Mutations in a nanobody designed against a MarR family regulator

The target was a DNA-binding MarR family transcriptional regulator from Pseudomonadota.

Target sequence: MQTNNIGFLLTDIIRLMRREYSKSDLCMTPMQARALVYVSHCEGIRQVQLAEMLDIQPITLARLIDQLAEDELVERRPDPKDRRAYGLYLMDKSAPLLEKIDIEVKRVREKALQGLTEEQANALQGALSVMHKNLSTDLSL

Starting nanobody, numbered sequentially: QVQLQESGGGLVQPGGSLRLSCAASGTELGLRNVGWYRQAPGKERELVASIISVVVTEYAESVEGRFTISRDNVKNTLYLQMNSLKPEDTAMYYCRDENTDSWGQGTQVTVSS

Backbone model:
């Protein structure tokens, strides 16, 4: 086999998983849901950092955060160490939405892993974690 | 420069619990790949638990269901909650920032009757 095509396979699997998410009755875009999840795991994250994590332009993220703030899901708070910088924090209204997101993430994961043994699924996660660590080495914030 | 300081180790009976803490300075742990490792005498250092990609947790099979990794971004501290401790968990426990390959000095956990 000339190439393994891991990159193409991973990209296409992500596309197919996103299509499965779109079948949910979740009233938000996949990017909005991802942003909310990242804020839930890293309250205080700055918009520039979150835009890098989501691989989108800062202006695109700013508009997305404005929408989430208008829906009372997140808020901006000034950084105590730098008053010109803002961090992102969850508002209480986000909690039930995060629960619904978690349910959908689990549903799609279970469908994607159908036919694998528990040992195979664990080995897959282990391999993906190693790949992520290899590509993350020497990164700075 | 990144500095990591572990605490919370000690002597505990089998079945007991401990919570390890790793206070960080010189970096913000919230976005980093971070983890807990342990090393028993005469053995290689092994991964116990980690958080990668901000949201993904990973556990060694021997501790899954008993240990929980977490972090508090306000306190800039990584935690390891250890329940149902066994003598096999006896080791020096280390906190690690995976992105910079920075290690703390370690905290000893000893499980014996």
């Amino acid at each position: 086999m000339q190439t393994n095509n891991i990159g193409f396979l991973l990209t296409d699997i992500i596309r197919l998983m996103r299509r499965e998410y779109s079948k949910s009755d979740l009233c938000m875009t996949p990017m909005q849901a991802r942003a909310l999840v990242y804020v839930s795991h890293c309250e205080g994250i700055r918009q520039v950092q979150l835009a890098e994590m989501l691989d989108i332009q800062p202006i695109t993220l700013a508009r997305l955060i404005d929408q989430l703030a208008e829906d009372e899901l997140v808020e901006r708070r000034p950084d105590p160490k730098d008053r010109r910088a803002y961090g992102l924090y969850l508002m209480d209204k986000s909690a039930p939405l995060l629960e619904k997101i978690d349910i959908e993430v689990k549903r799609v994961r279970e469908k994607a892993l159908q036919g694998l043994t528990e040992e195979q699924a664990n080995a897959l996660q282990g391999a993906l974690s190693v790949m992520h660590k290899n590509l993350s080495t020497d990164l700075s914030l | 420069q990144v500095q990591l300081q572990e605490s919370g180790g000690g002597l505990v009976q089998p079945g007991g619990s401990l919570r390890l803490s790793c206070a960080a300075s010189g970096t913000e742990l919230g976005l980093r790949n971070v983890g807990w490792y342990r090393q028993a005498p005469g053995k290689e250092r092994e991964l116990v638990a980690s958080i990668i990609s901000v949201v993904v947790t990973e556990y060694a099979e021997s501790v899954e269901g008993r240990f929980t990794i977490s972090r508090d971004n306000v306190k800039n501290t990584l935690y390891l909650q250890m329940n149902s401790l066994k003598p096999e968990d006896t080791a020096m426990y280390y906190c690690r920032d995976e992105n910079t390959d920075s290690w703390g000095q370690g905290t000893q956990v000893t499980v014996s009757s």

All structures and effects on binding were predicted computationally rather than measured.

The first variant, Val54Leu in the nanobody's CDR2, left predicted affinity essentially unchanged. Leucine lay against the same target residues as valine, Tyr38 and Met53, so its extra carbon apparently added little. The starting design remained the parent.

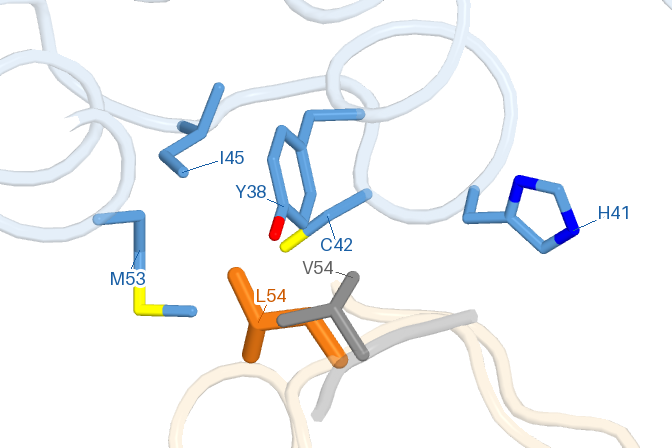
Val54Leu near target Tyr38 and Met53, with the old side chain in gray, the new one in orange and target residues in blue. Throughout, dashed lines are the polar contacts of just the one model drawn; the discussion ignores those that don't recur across predictions.

Combining Gly30Ile, Leu31Gly, Ser53Met and Glu98Ala was predicted to be severely damaging and was discarded. No reliable binding mode emerged. In the parent, Leu31 of CDR1 rested on target Gln49 and Leu141, and Ser53 on His132, while Gly30 and Glu98 made only marginal contact. Removing the leucine side chain was a plausible cause, but the mutations could not be separated.

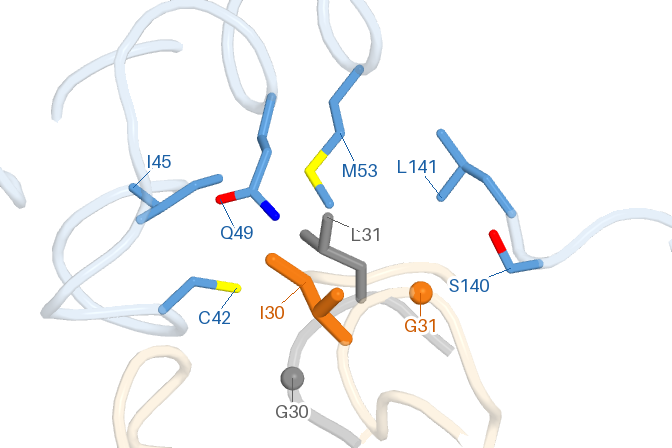
Leu31Gly and Gly30Ile near target Cys42, Gln49 and Leu141.

Asn33Tyr, in CDR1, ranked better and became the parent. Asparagine had only grazed target His132 and Ser136, whereas tyrosine packed against His132 and Lys133 and hydrogen-bonded to His132 and the Lys133 backbone. The larger ring probably bridged a gap to this helix. Binder Ser53 lost its packing on His132, but Glu28 gained a salt bridge to target Arg46, and Arg32 settled against target Met53.

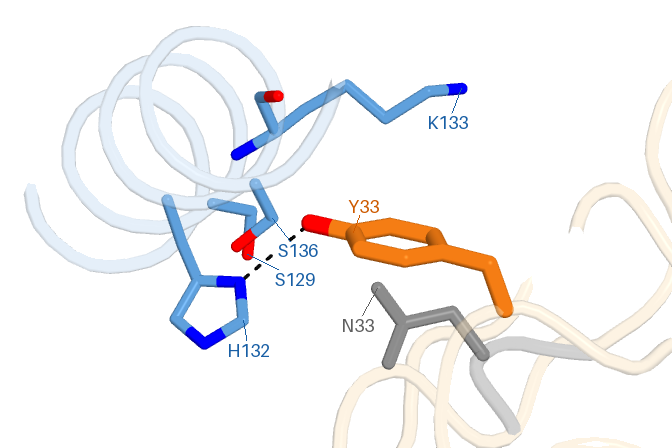
Asn33Tyr beside target His132, Lys133 and Ser136.

At the neighbouring position, Arg32Tyr scored below the parent and was not kept. Tyrosine retained the packing on target Met53 and added contact with His132, so the contacts did not explain the decline.

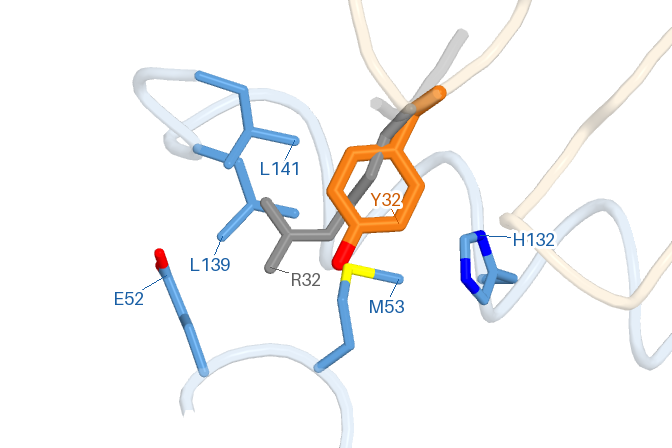
Arg32Tyr near target Met53 and His132.

Tyr33Phe was predicted to be tolerated, with no clear gain, and tyrosine was retained. Phenylalanine lacked the hydrogen bonds but still lay against target His132 and Lys133, and also reached Ser136. This suggested that the aromatic ring mattered more than the hydroxyl.

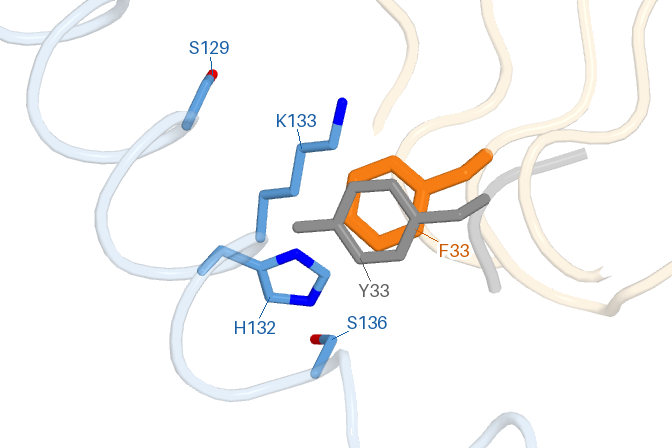
Tyr33Phe beside target His132, Lys133 and Ser136.

With Arg32Asn, predicted affinity was much lower, and the parent stood. The short, polar side chain left target Met53 and merely brushed Ser140. Binder Glu28 lost its salt bridge, Tyr33 lost its hold on His132, and Glu61 came near the like-charged target Glu118. Position 32 thus seemed to help seat the surrounding loop.

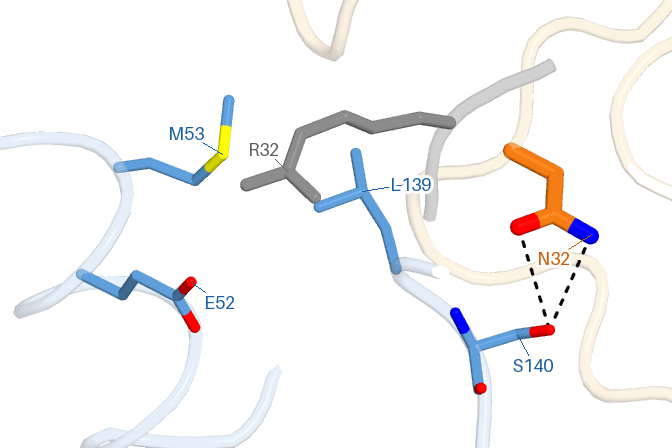
Arg32Asn near target Met53 and Ser140.

The predicted effect of Asn99Pro, in CDR3, was strongly negative, and the variant was dropped. Asn99 had no stable target contact in this parent, and proline only skimmed Ser136, Asp138 and Leu141. However, binder Arg32 lost its packing on target Met53, and Tyr33 lost its hydrogen bonds. Proline restricts the backbone and lacks an amide hydrogen, so it may have reshaped CDR3 and disturbed CDR1 indirectly.

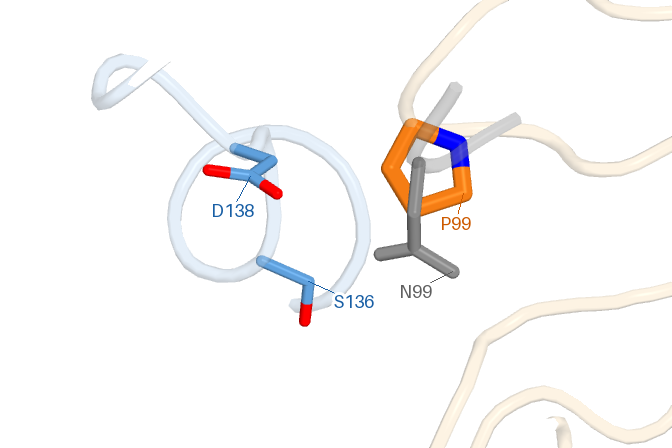
Asn99Pro near target Ser136 and Asp138, with the old binder superimposed on the new pose.

A variant carrying Arg32Asn, Tyr33Asn, Val55Pro and Glu98Asp ranked far worse and was set aside. The nanobody shifted on the target. Asn32 made no lasting contact, and Asn33 offered a hydrogen bond to Ser136 in place of the ring's packing. Pro55 preserved valine's contacts with target Tyr38 and His41, but the salt bridges from position 98 to Lys133 and from Glu28 to Arg46 disappeared. New contacts from binder Ser53 to His132 and Glu58 to Ser129 did not compensate. Arg32Asn had already been very costly alone, leaving the contribution of the others uncertain.

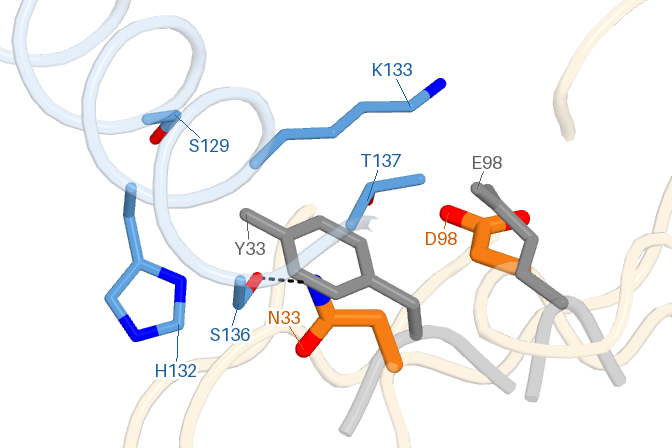
Tyr33Asn and Glu98Asp near target His132, Lys133 and Ser136.

Leu31Gln scored far below the parent and was rejected. Leucine had nestled against target Gln49 and Met53, and with glutamine no dependable complex was predicted. As the two are similar in size, the likely problem was a polar amide at a site suited to hydrocarbon.

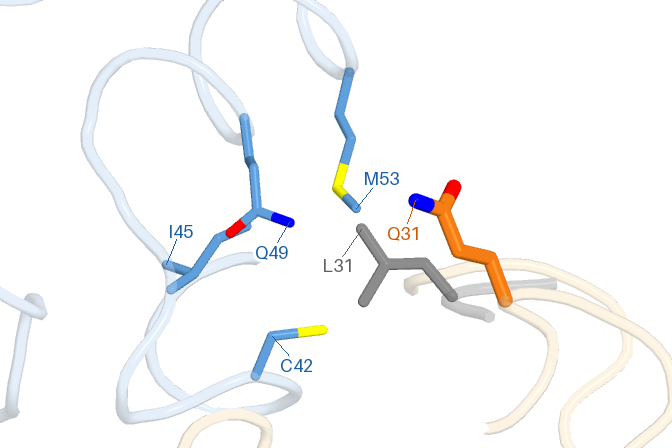
Leu31Gln near target Ile45, Gln49 and Met53.

For Glu28Pro, in CDR1, predicted affinity was far lower, so glutamate stayed. It had formed a salt bridge with target Arg46 and a hydrogen bond with Gln49. Proline could supply neither, and the binding mode became uncertain. Lost polar contacts, a constrained backbone or both could have been responsible.

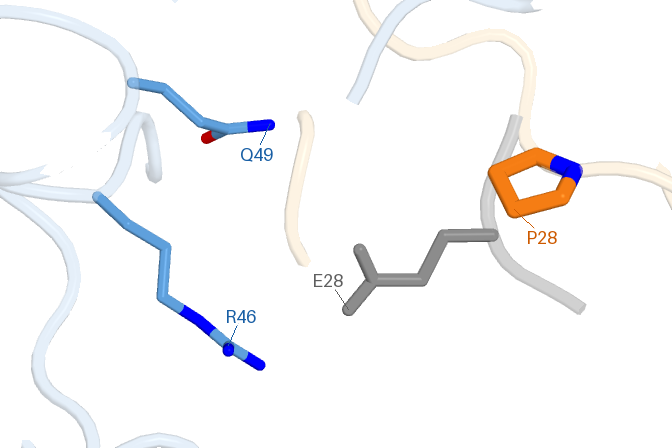
Glu28Pro beside target Arg46 and Gln49.

Together, Ser53Asn, Glu98Asp, Asn99Lys and Thr100Arg were predicted to be advantageous, and this variant became the parent. Positions 99 and 100 had lacked stable contacts. Lys99 now hydrogen-bonded to the backbone of target Ser136 and packed on Leu139, while Arg100 lightly touched Leu141. Asn53 remained peripheral, and Asp98 only grazed Lys133, with which glutamate had formed a salt bridge. Binder Arg32 also gained contact with Leu139, and Val54 with His41. Longer side chains reaching the target's C-terminal tail may have explained the gain, although no mutation was isolated.

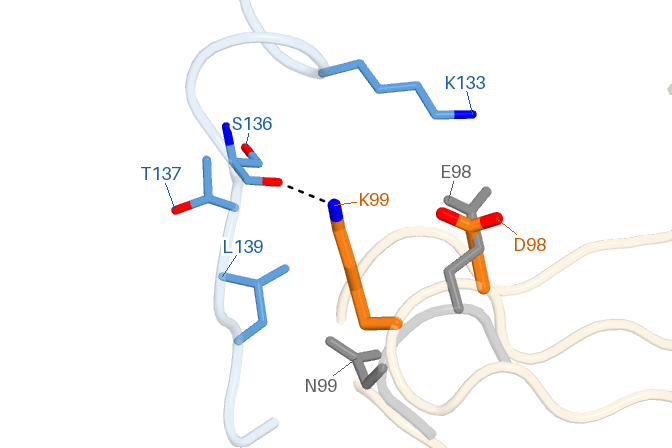
Asn99Lys and Glu98Asp near target Lys133, Ser136 and Leu139.

Leu31Met, Arg32Ala, Tyr33Leu and Val56Gly had a strongly negative predicted effect in combination and were not adopted. Met31 kept leucine's contacts with target Ile45 and Met53 but lost Gln49 and Leu141. Alanine gave up Arg32's packing on Met53 and Leu139 and its salt bridge to target Glu52. Leu33 retained only packing on Lys133, Gly56 lost a faint contact with Gln125, and binder Val54 left His41. The cumulative thinning of CDR1 contacts was the likely cause.

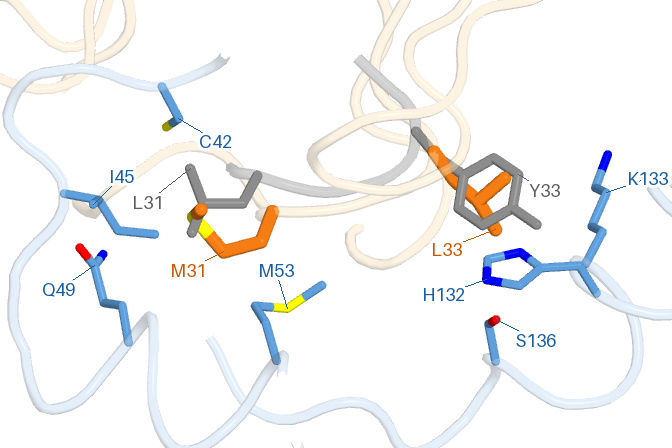
Leu31Met and Tyr33Leu near target Ile45, Met53, His132 and Lys133.

The variant with Glu28Tyr, Arg32Phe, Tyr33Asp and Lys99Val ranked far worse, leaving the parent in place. No credible complex was obtained. The mutations removed the charges that paired with target Arg46 and Glu52, the ring against His132, and the lysine that reached the tail. Relieving Glu28's proximity to the like-charged target Asp79 evidently did not offset these changes, whose individual costs were unknown.

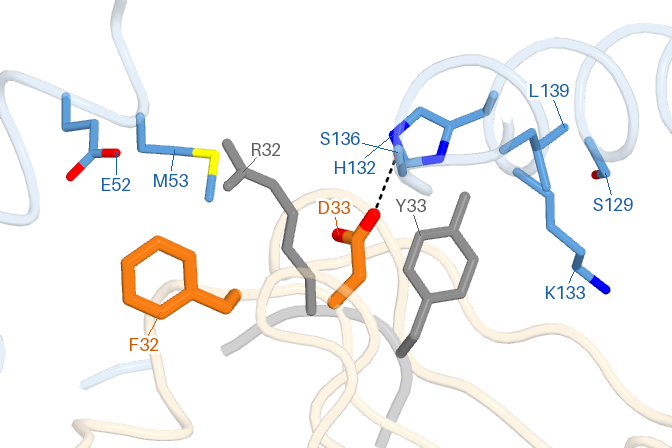
Tyr33Asp and Arg32Phe near target Glu52, Met53, His132 and Lys133.

Leu31Val was predicted to be highly damaging and was not carried forward. Leucine had spanned target Ile45, Gln49, Met53 and Leu141, whereas valine reached only Leu141. Hydrophobicity alone therefore seemed insufficient, with leucine's length and shape also needed.

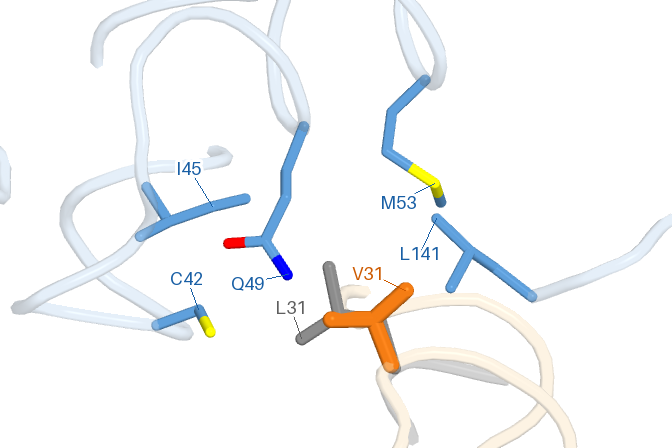
Leu31Val near target Ile45, Gln49, Met53 and Leu141.

Arg32Tyr, introduced into the current parent, gave higher predicted affinity and was kept. Tyrosine gave up the salt bridge to target Glu52 but preserved packing on Met53 and Leu139, and added both packing and a backbone-to-backbone hydrogen bond with Leu141. Binder Leu31 also formed a backbone hydrogen bond with Leu141, Val54 reached Cys42, and Asp98 formed a salt bridge with Lys133. The same mutation had ranked worse before positions 53 and 98 to 100 changed. Those changes may have positioned the target's tail so that the ring could lie against it.

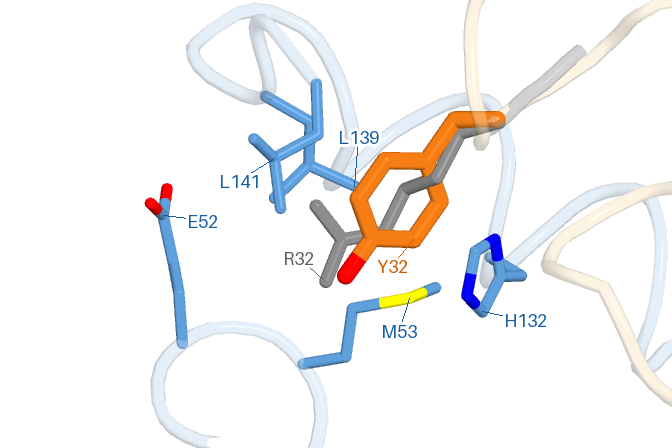
Arg32Tyr near target Met53, Leu139 and Leu141.

The best design thus carried Arg32Tyr, Asn33Tyr, Ser53Asn, Glu98Asp, Asn99Lys and Thr100Arg. It ranked far better than the starting nanobody, and its interface was predicted with confidence.

Final sequence: QVQLQESGGGLVQPGGSLRLSCAASGTELGLYYVGWYRQAPGKERELVASIINVVVTEYAESVEGRFTISRDNVKNTLYLQMNSLKPEDTAMYYCRDDKRDSWGQGTQVTVSS

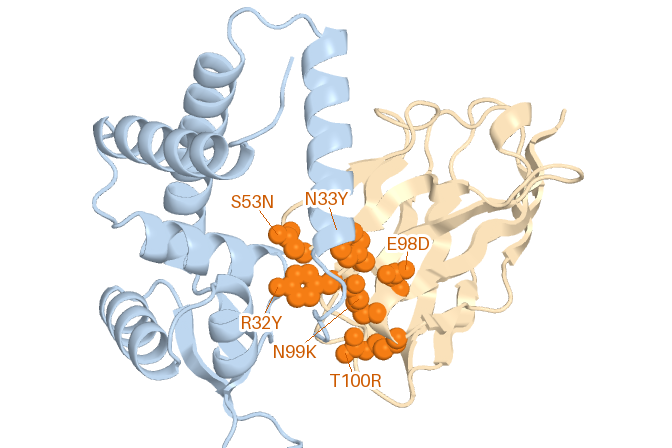
The final complex, with the target in pale blue, the binder in pale orange and side chains that differ from the start as orange spheres.

Overall, the predictions favored an interface centred on CDR1. They favored glutamate at binder position 28, facing target Arg46 and Gln49, and leucine at 31, fitted among Ile45, Gln49, Met53 and Leu141. Position 33 suited an aromatic ring against His132 and Lys133. Position 32 needed a large side chain reaching target Met53, with tyrosine preferred over arginine only in the background where CDR3 engaged the tail. In that background, binder Asp98 paired with Lys133, Lys99 hydrogen-bonded to Ser136, and Arg100 to the backbone of Ser140 and Leu141, although these residues were introduced only as a group. Compact hydrophobic side chains at 54 and 55 covered the region around target Tyr38 and His41, with no advantage from leucine at 54. The predictions disfavored a shorter or polar residue at 31, asparagine at 32, proline at 28 or 99, and stripping several CDR1 contacts at once.